The target is a CdiI immunity protein domain-containing protein from Brenneria, possibly a single domain of it: MDDYPLLRNLIGAYFNQDIDIIAGTDSFEGQVEYYLADASEGFLRALTAEMDEFEARHPGELDDAFMQTFHPEVEIDDVGQFFADFRAIIQSKRNV

The starting design is an 84-residue minibinder: SEEEKRELIKKLLRLLPKYYKKTVEINGNPSNMEADKEFREYVRQGDLEKAIEVIKEDLEYYKEKYPENKELREIIEKIEKLIE

Computed backbone of the complex, before any changes:
Amino acid sequence: MDDYPLLRNLIGAYFNQDIDIIAGTDSFEGQVEYYLADASEGFLRALTAEMDEFEARHPGELDDAFMQTFHPEVEIDDVGQFFADFRAIIQSKRNV
Amino acid sequence: SEEEKRELIKKLLRLLPKYYKKTVEINGNPSNMEADKEFREYVRQGDLEKAIEVIKEDLEYYKEKYPENKELREIIEKIEKLIE
């Protein structure tokens, strides 16, 4: 079952070729913050769970599995780091 | 004018992802992203009329789904006046 709906939306609607225009910035942190604007606690928990599950299902092949699953328009060289950076921004948002 | 169309479409580029995200939050299923990909491609090619045509159903859906969103409604109304 192909379930990762939040990751599919993240990659398809936000982190695509036009992310600089969509978010109004070319800063990764600013782009993530634009995506997370108005995010509920439940949304953040669901997104984090998708990232955790995807990593758990693809040990040793995370980058290749990500490309085959989501077909991102923009190259993501290190998906593990992408998720880690994303989680760090989510954690920063919760401490406010 | 053509410049006015470009500015309105740029506003749509920024706004539509938020509605796609809301749809996923509510329904648990991703939106139809093929229309969005075609929209963005036509915008990059400068074919603004085709860009609006391919995204038209999404615009009408979100206009009716979220009627209190004044910004989206105003953008759609202005685009309709600029396109026969």

The site combines helical target residues, including P5, N9, A13, Y14, I22, Y34, Y35, D38 and F43, with loop residues such as D18 and E73. The binder approaches it with its first two helices and the loop between them. All structures and binding effects described here are computed, and none has been measured. Each variant is compared with the template, the best design up to that point. Target residues are labelled as such, and all others belong to the binder.

With R14L+M33W, the modelled interaction gets much weaker. R14, in helix 1, lies against target I22 and Y34 and hydrogen-bonds to both, whereas leucine keeps only the packing on I22. In helix 2, tryptophan shifts position 33 from target A13 to R8 and G12. The lost hydrogen bonds are a plausible cause, although the mutations are not separated.

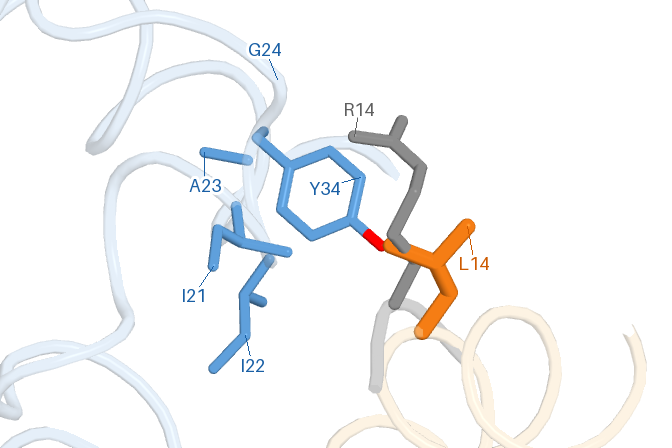
R14L near target I22 and Y34, with the old side chain gray, the new one orange and target residues blue. In every panel, a dashed line is a polar contact in that particular model; the description keeps to bonds found in a majority of the models.

V24Y+E25Q has a negative predicted effect. Valine sits against target P5, L6 and N9, and the larger tyrosine loses N9. Glutamine meets target F43 just as glutamate does, so a poorer fit at position 24 seems the likelier explanation.

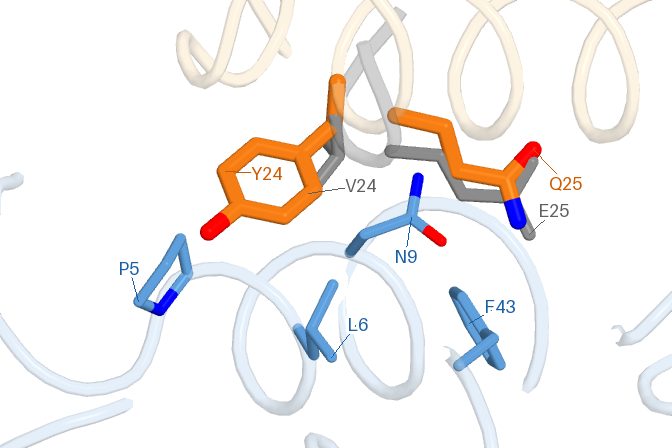
V24Y+E25Q beside target P5, L6, N9 and F43.

For K21Q+M33F+D36F, the modelled interaction gets stronger, and this variant becomes the template. Glutamine stays among target Y14, Y35 and F43, giving up N9 but adding a hydrogen bond to Y14. F33 moves onto target R8 and G12. In helix 2, where D36 only grazes target G12, phenylalanine covers A13 and I22. Burying this nonpolar surface may help, but the gain belongs to the mutations jointly.

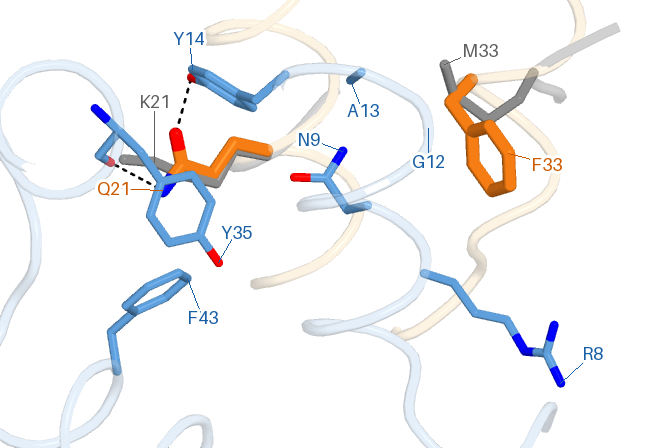
K21Q+M33F with target R8, G12, Y14, Y35 and F43.

The predicted effect of L13K+Q21M is positive, and both mutations are carried forward. Position 13, in helix 1, trades packing on target I21 for a salt bridge with target D18. Methionine gives up the hydrogen bonds of glutamine but retains its aromatic neighbours and extends to target D38 and A39. A flexible, nonpolar chain appears well suited to this aromatic cluster.

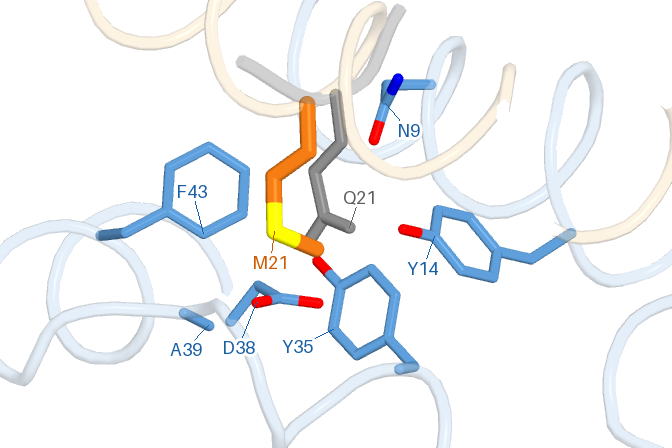
Q21M among target Y14, Y35, D38, A39 and F43.

Y20F+F36D makes the modelled interaction weaker. Without its hydroxyl, residue 20 slips from packing on target A13 to merely brushing it. Aspartate at 36 likewise loses the hold of phenylalanine on target A13 and I22. Both changes uncover the same nonpolar patch, which probably accounts for the decline.

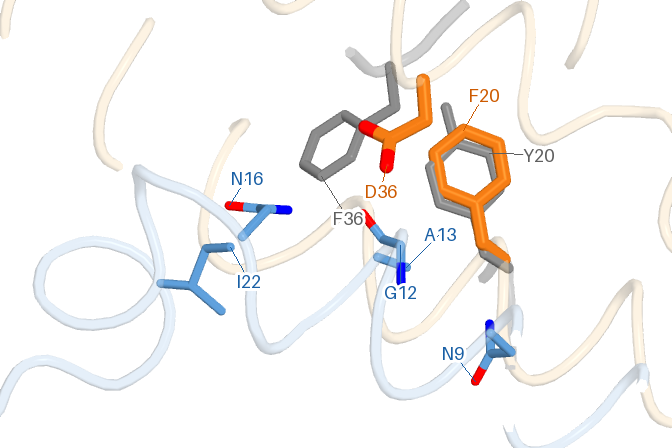
Y20F+F36D near target N9, A13 and I22.

Y20E+M21I+F33M has a strongly negative predicted effect. Glutamate still reaches target A13, but places a charge against a methyl group. The shorter, branched isoleucine loses target Y14 and D38, while methionine at 33 retains target G12 and A13 without R8 and N9. Any of these changes could contribute.

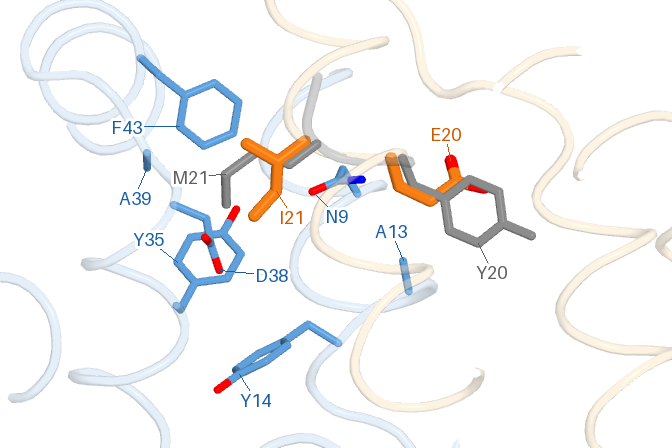
Y20E+M21I with target A13, Y14, Y35 and F43.

Under K10F+P30E+R44K, the modelled interaction weakens sharply. F10 rests on target I21 as lysine does, and K44 preserves the salt bridge to target D18 while adding a hydrogen bond to Q17. The evident loss lies in the binder's loop, where P30 packs against target P5 and R8 and glutamate finds no lasting partner. Proline may also help hold the loop in shape.

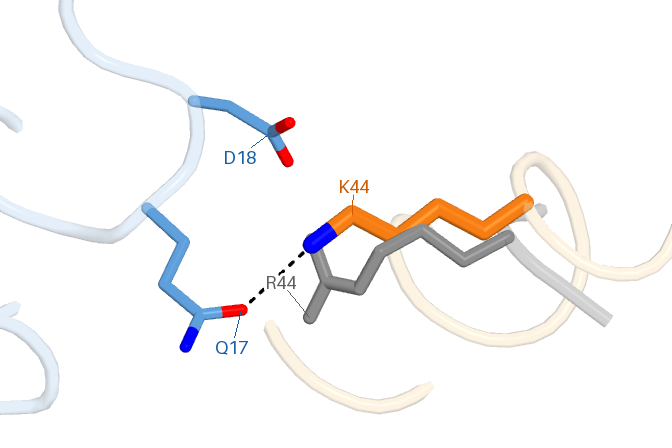
R44K beside target Q17 and D18.

F33L+V43L has a positive predicted effect and supplies the new template. Leucine at 33 releases target R8 but keeps N9, G12 and A13, a shallow helical surface that may suit a compact aliphatic group. Residue 43 has no persistent target contact in either form, so any contribution is presumably indirect. Elsewhere, K13 settles against target D18 and I21, and P17 regains target I22 as F36 leaves it.

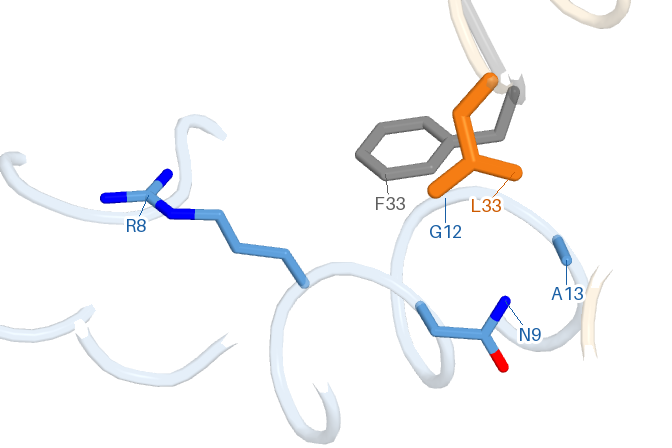
F33L against target R8, N9, G12 and A13.

With K13A+V24A, the predicted effect is strongly negative. Alanine at 13 cannot form the salt bridge to target D18 and scarcely reaches target I21. At 24, it keeps target N9 but abandons P5, L6 and F43. The pair thus removes both a charge interaction and nonpolar packing, and the neighbouring P30 also loses target P5.

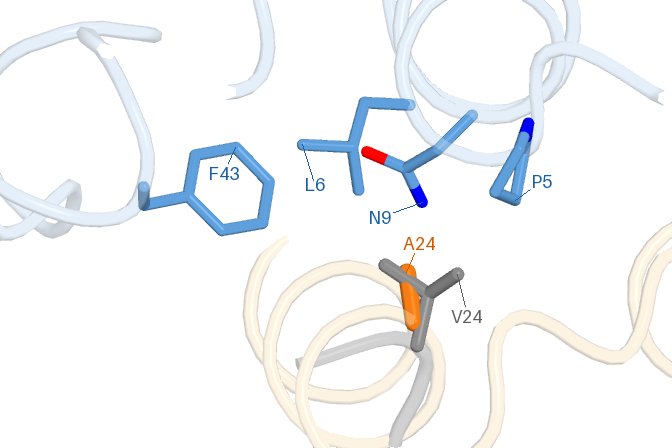
V24A facing target P5, L6, N9 and F43.

The modelled interaction becomes much weaker with Y20H+L33V. Y20 makes a backbone hydrogen bond with target N9 in the template, whereas histidine packs on target A13 instead. Valine, shorter than leucine, keeps target G12 and A13 but falls short of N9. The shared loss of N9 may matter, as may the looser packing of K13.

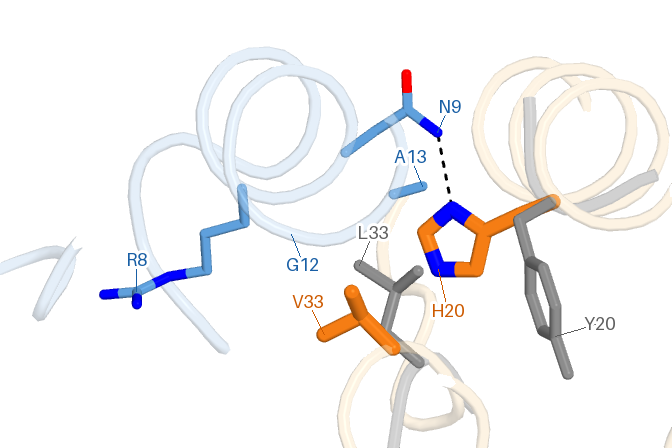
Y20H+L33V near target N9, G12 and A13.

P17L+R40K is strongly negative in its predicted effect. P17, in helix 1, nestles among target A13, Y14 and I22, and leucine loses I22 despite being larger. R40, in helix 2, pairs with both target D18 and E73 and touches N16, while lysine retains only E73. The broad guanidinium group of arginine seems better able to span the acidic residues.

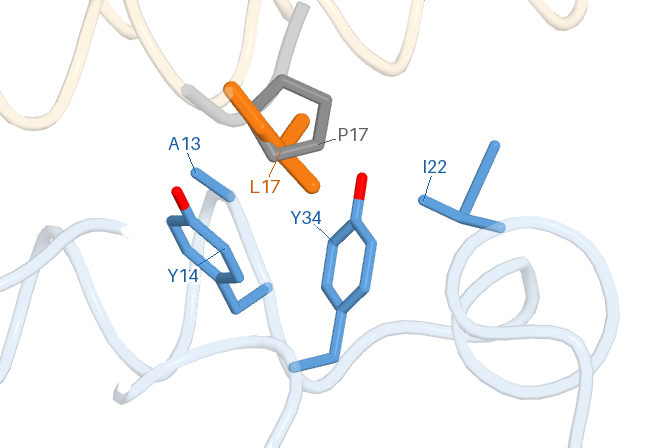
P17L beside target A13, Y14 and I22.

L8F+N29D leaves the modelled interaction essentially unchanged, and the template is retained. Neither leucine nor phenylalanine at 8 engages the target consistently. In the loop, N29 touches target M1, whereas aspartate lies near the like charge of target D2. This apparently unfavourable pairing has no evident net cost, perhaps because the target's terminus is mobile.

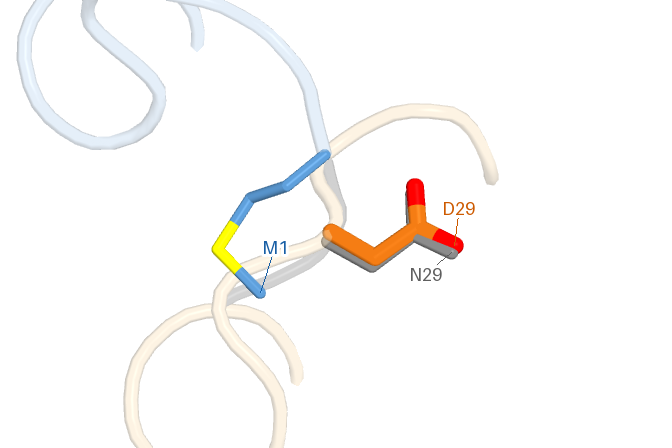
N29D next to target M1.

For K13L+M21K+V24A, the modelled interaction gets far weaker. Leucine keeps target I21 but forfeits the salt bridge to D18, and alanine at 24 only skims target P5 and N9. K21 loses target A39, but hydrogen-bonds to the target Y35 backbone and forms a salt bridge with D38. Since K18 loses its own bridge to that aspartate, the new pairing looks like an exchange with little to gain.

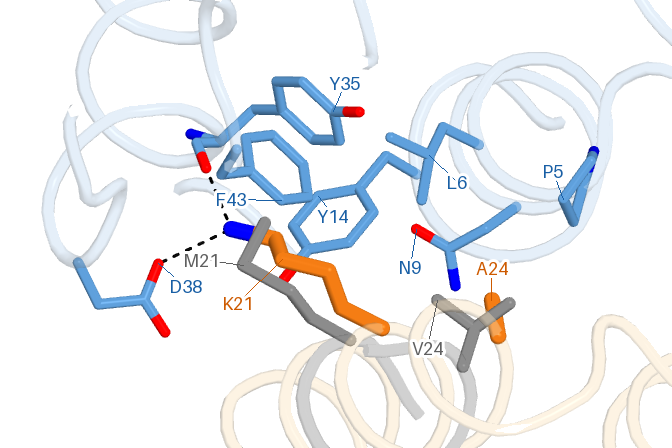
M21K+V24A with target P5, N9, Y35 and D38.

K13A+M21K gives a negative predicted effect. The bridge to target D18 disappears, and K21 again takes over the pairing with target D38 from K18. The decline is smaller than in either variant containing V24A, which suggests that valine at 24 contributes substantially, although it is never changed alone.

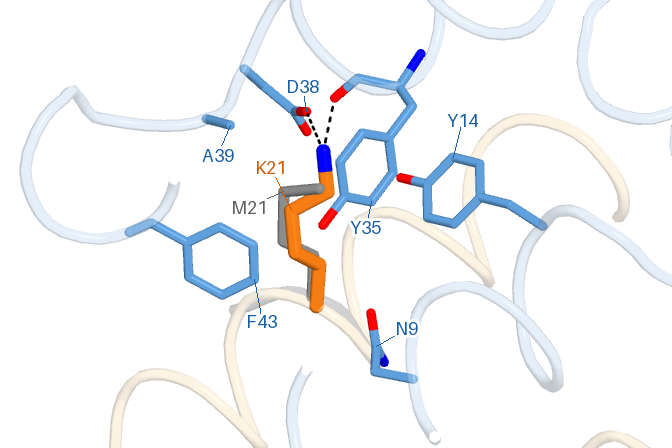
M21K among target Y14, Y35, D38 and F43.

L33S+F36Y weakens the modelled interaction. Tyrosine preserves the contact of phenylalanine with target A13, but the small, polar serine withdraws from target N9, G12 and A13. Lost coverage at position 33 is therefore the more likely cause.

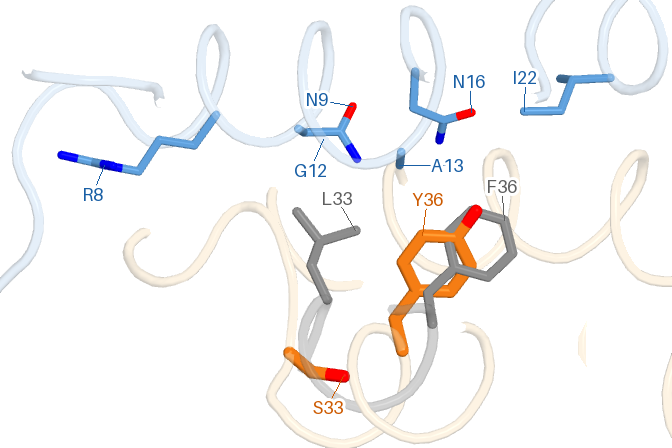
L33S+F36Y facing target N9, G12 and A13.

The predicted effect of R14N+P17D is strongly negative. The complex cannot be modelled with confidence, so no new contacts can be assigned. In the template, R14 hydrogen-bonds to the backbone of target I22 and A23, and P17 packs on target A13, Y14 and I22. Asparagine probably lacks the necessary reach, and aspartate would bring a charge into a largely nonpolar recess.

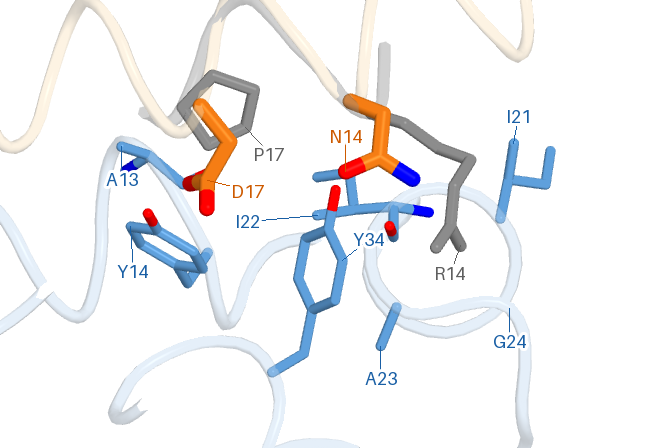
R14N+P17D, superimposed on the template's pose, near target A13, Y14, I22 and Y34.

With R14I+K18R, the modelled interaction gets weaker. Isoleucine retains the packing and backbone hydrogen bond with target Y34 but loses target I22 and A23. R18 keeps the salt bridge to target D38 and adds a hydrogen bond to the Y34 backbone. Those preserved and added contacts may explain why the cost is smaller than in the other variants that replace R14.

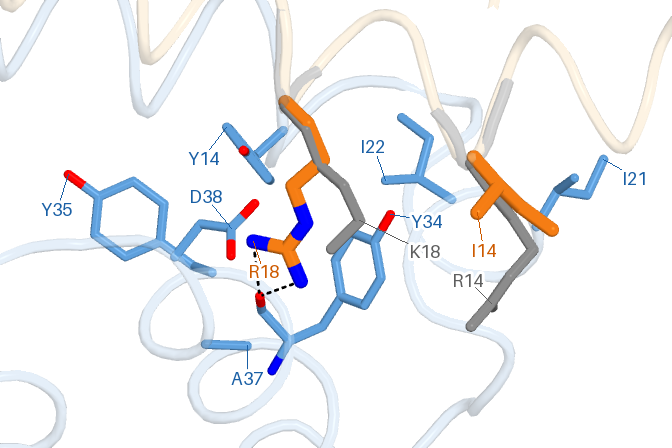
R14I+K18R beside target I22, Y34 and D38.

The best design overall is the template produced by F33L+V43L, which differs from the start by L13K+K21M+M33L+D36F+V43L. Its modelled interaction is much stronger than that of the starting design, and its interface is predicted with confidence.

Its sequence is: SEEEKRELIKKLKRLLPKYYMKTVEINGNPSNLEAFKEFREYLRQGDLEKAIEVIKEDLEYYKEKYPENKELREIIEKIEKLIE

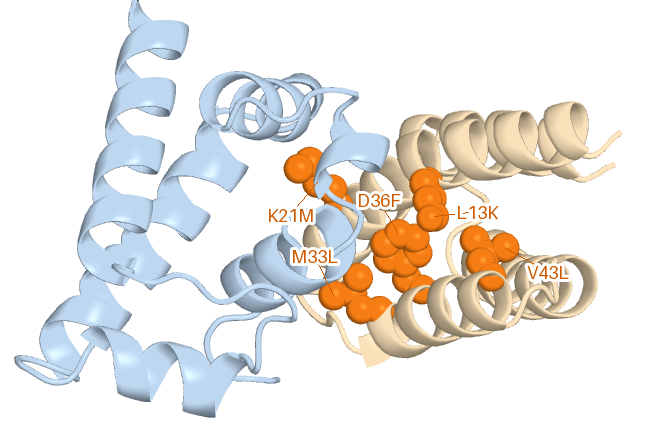
The final complex, with the target pale blue, the binder pale orange and the side chains that differ from the start as orange spheres.

Because the mutations always occur in combination, preferences at single positions remain inferences. The predictions favor a nonpolar core on the binder: P17 against target A13, Y14 and I22, methionine at 21 within the target's aromatic cluster, V24 over target P5, L6 and F43, leucine at 33 along target N9, G12 and A13, and phenylalanine at 36 over target A13. Y20 and the loop residue P30 complete the coverage near target N9 and P5. Around this core, they favor long basic side chains, with R14 reaching the backbone of target I22 and A23, K13 and R40 meeting target D18, R40 also meeting target E73, and K18 pairing with target D38. They disfavor shortening R14, shrinking residues 24 or 33, enlarging V24 to tyrosine, replacing either proline, placing acidic groups against the nonpolar patch, and adding a lysine at 21 that competes for an aspartate already paired.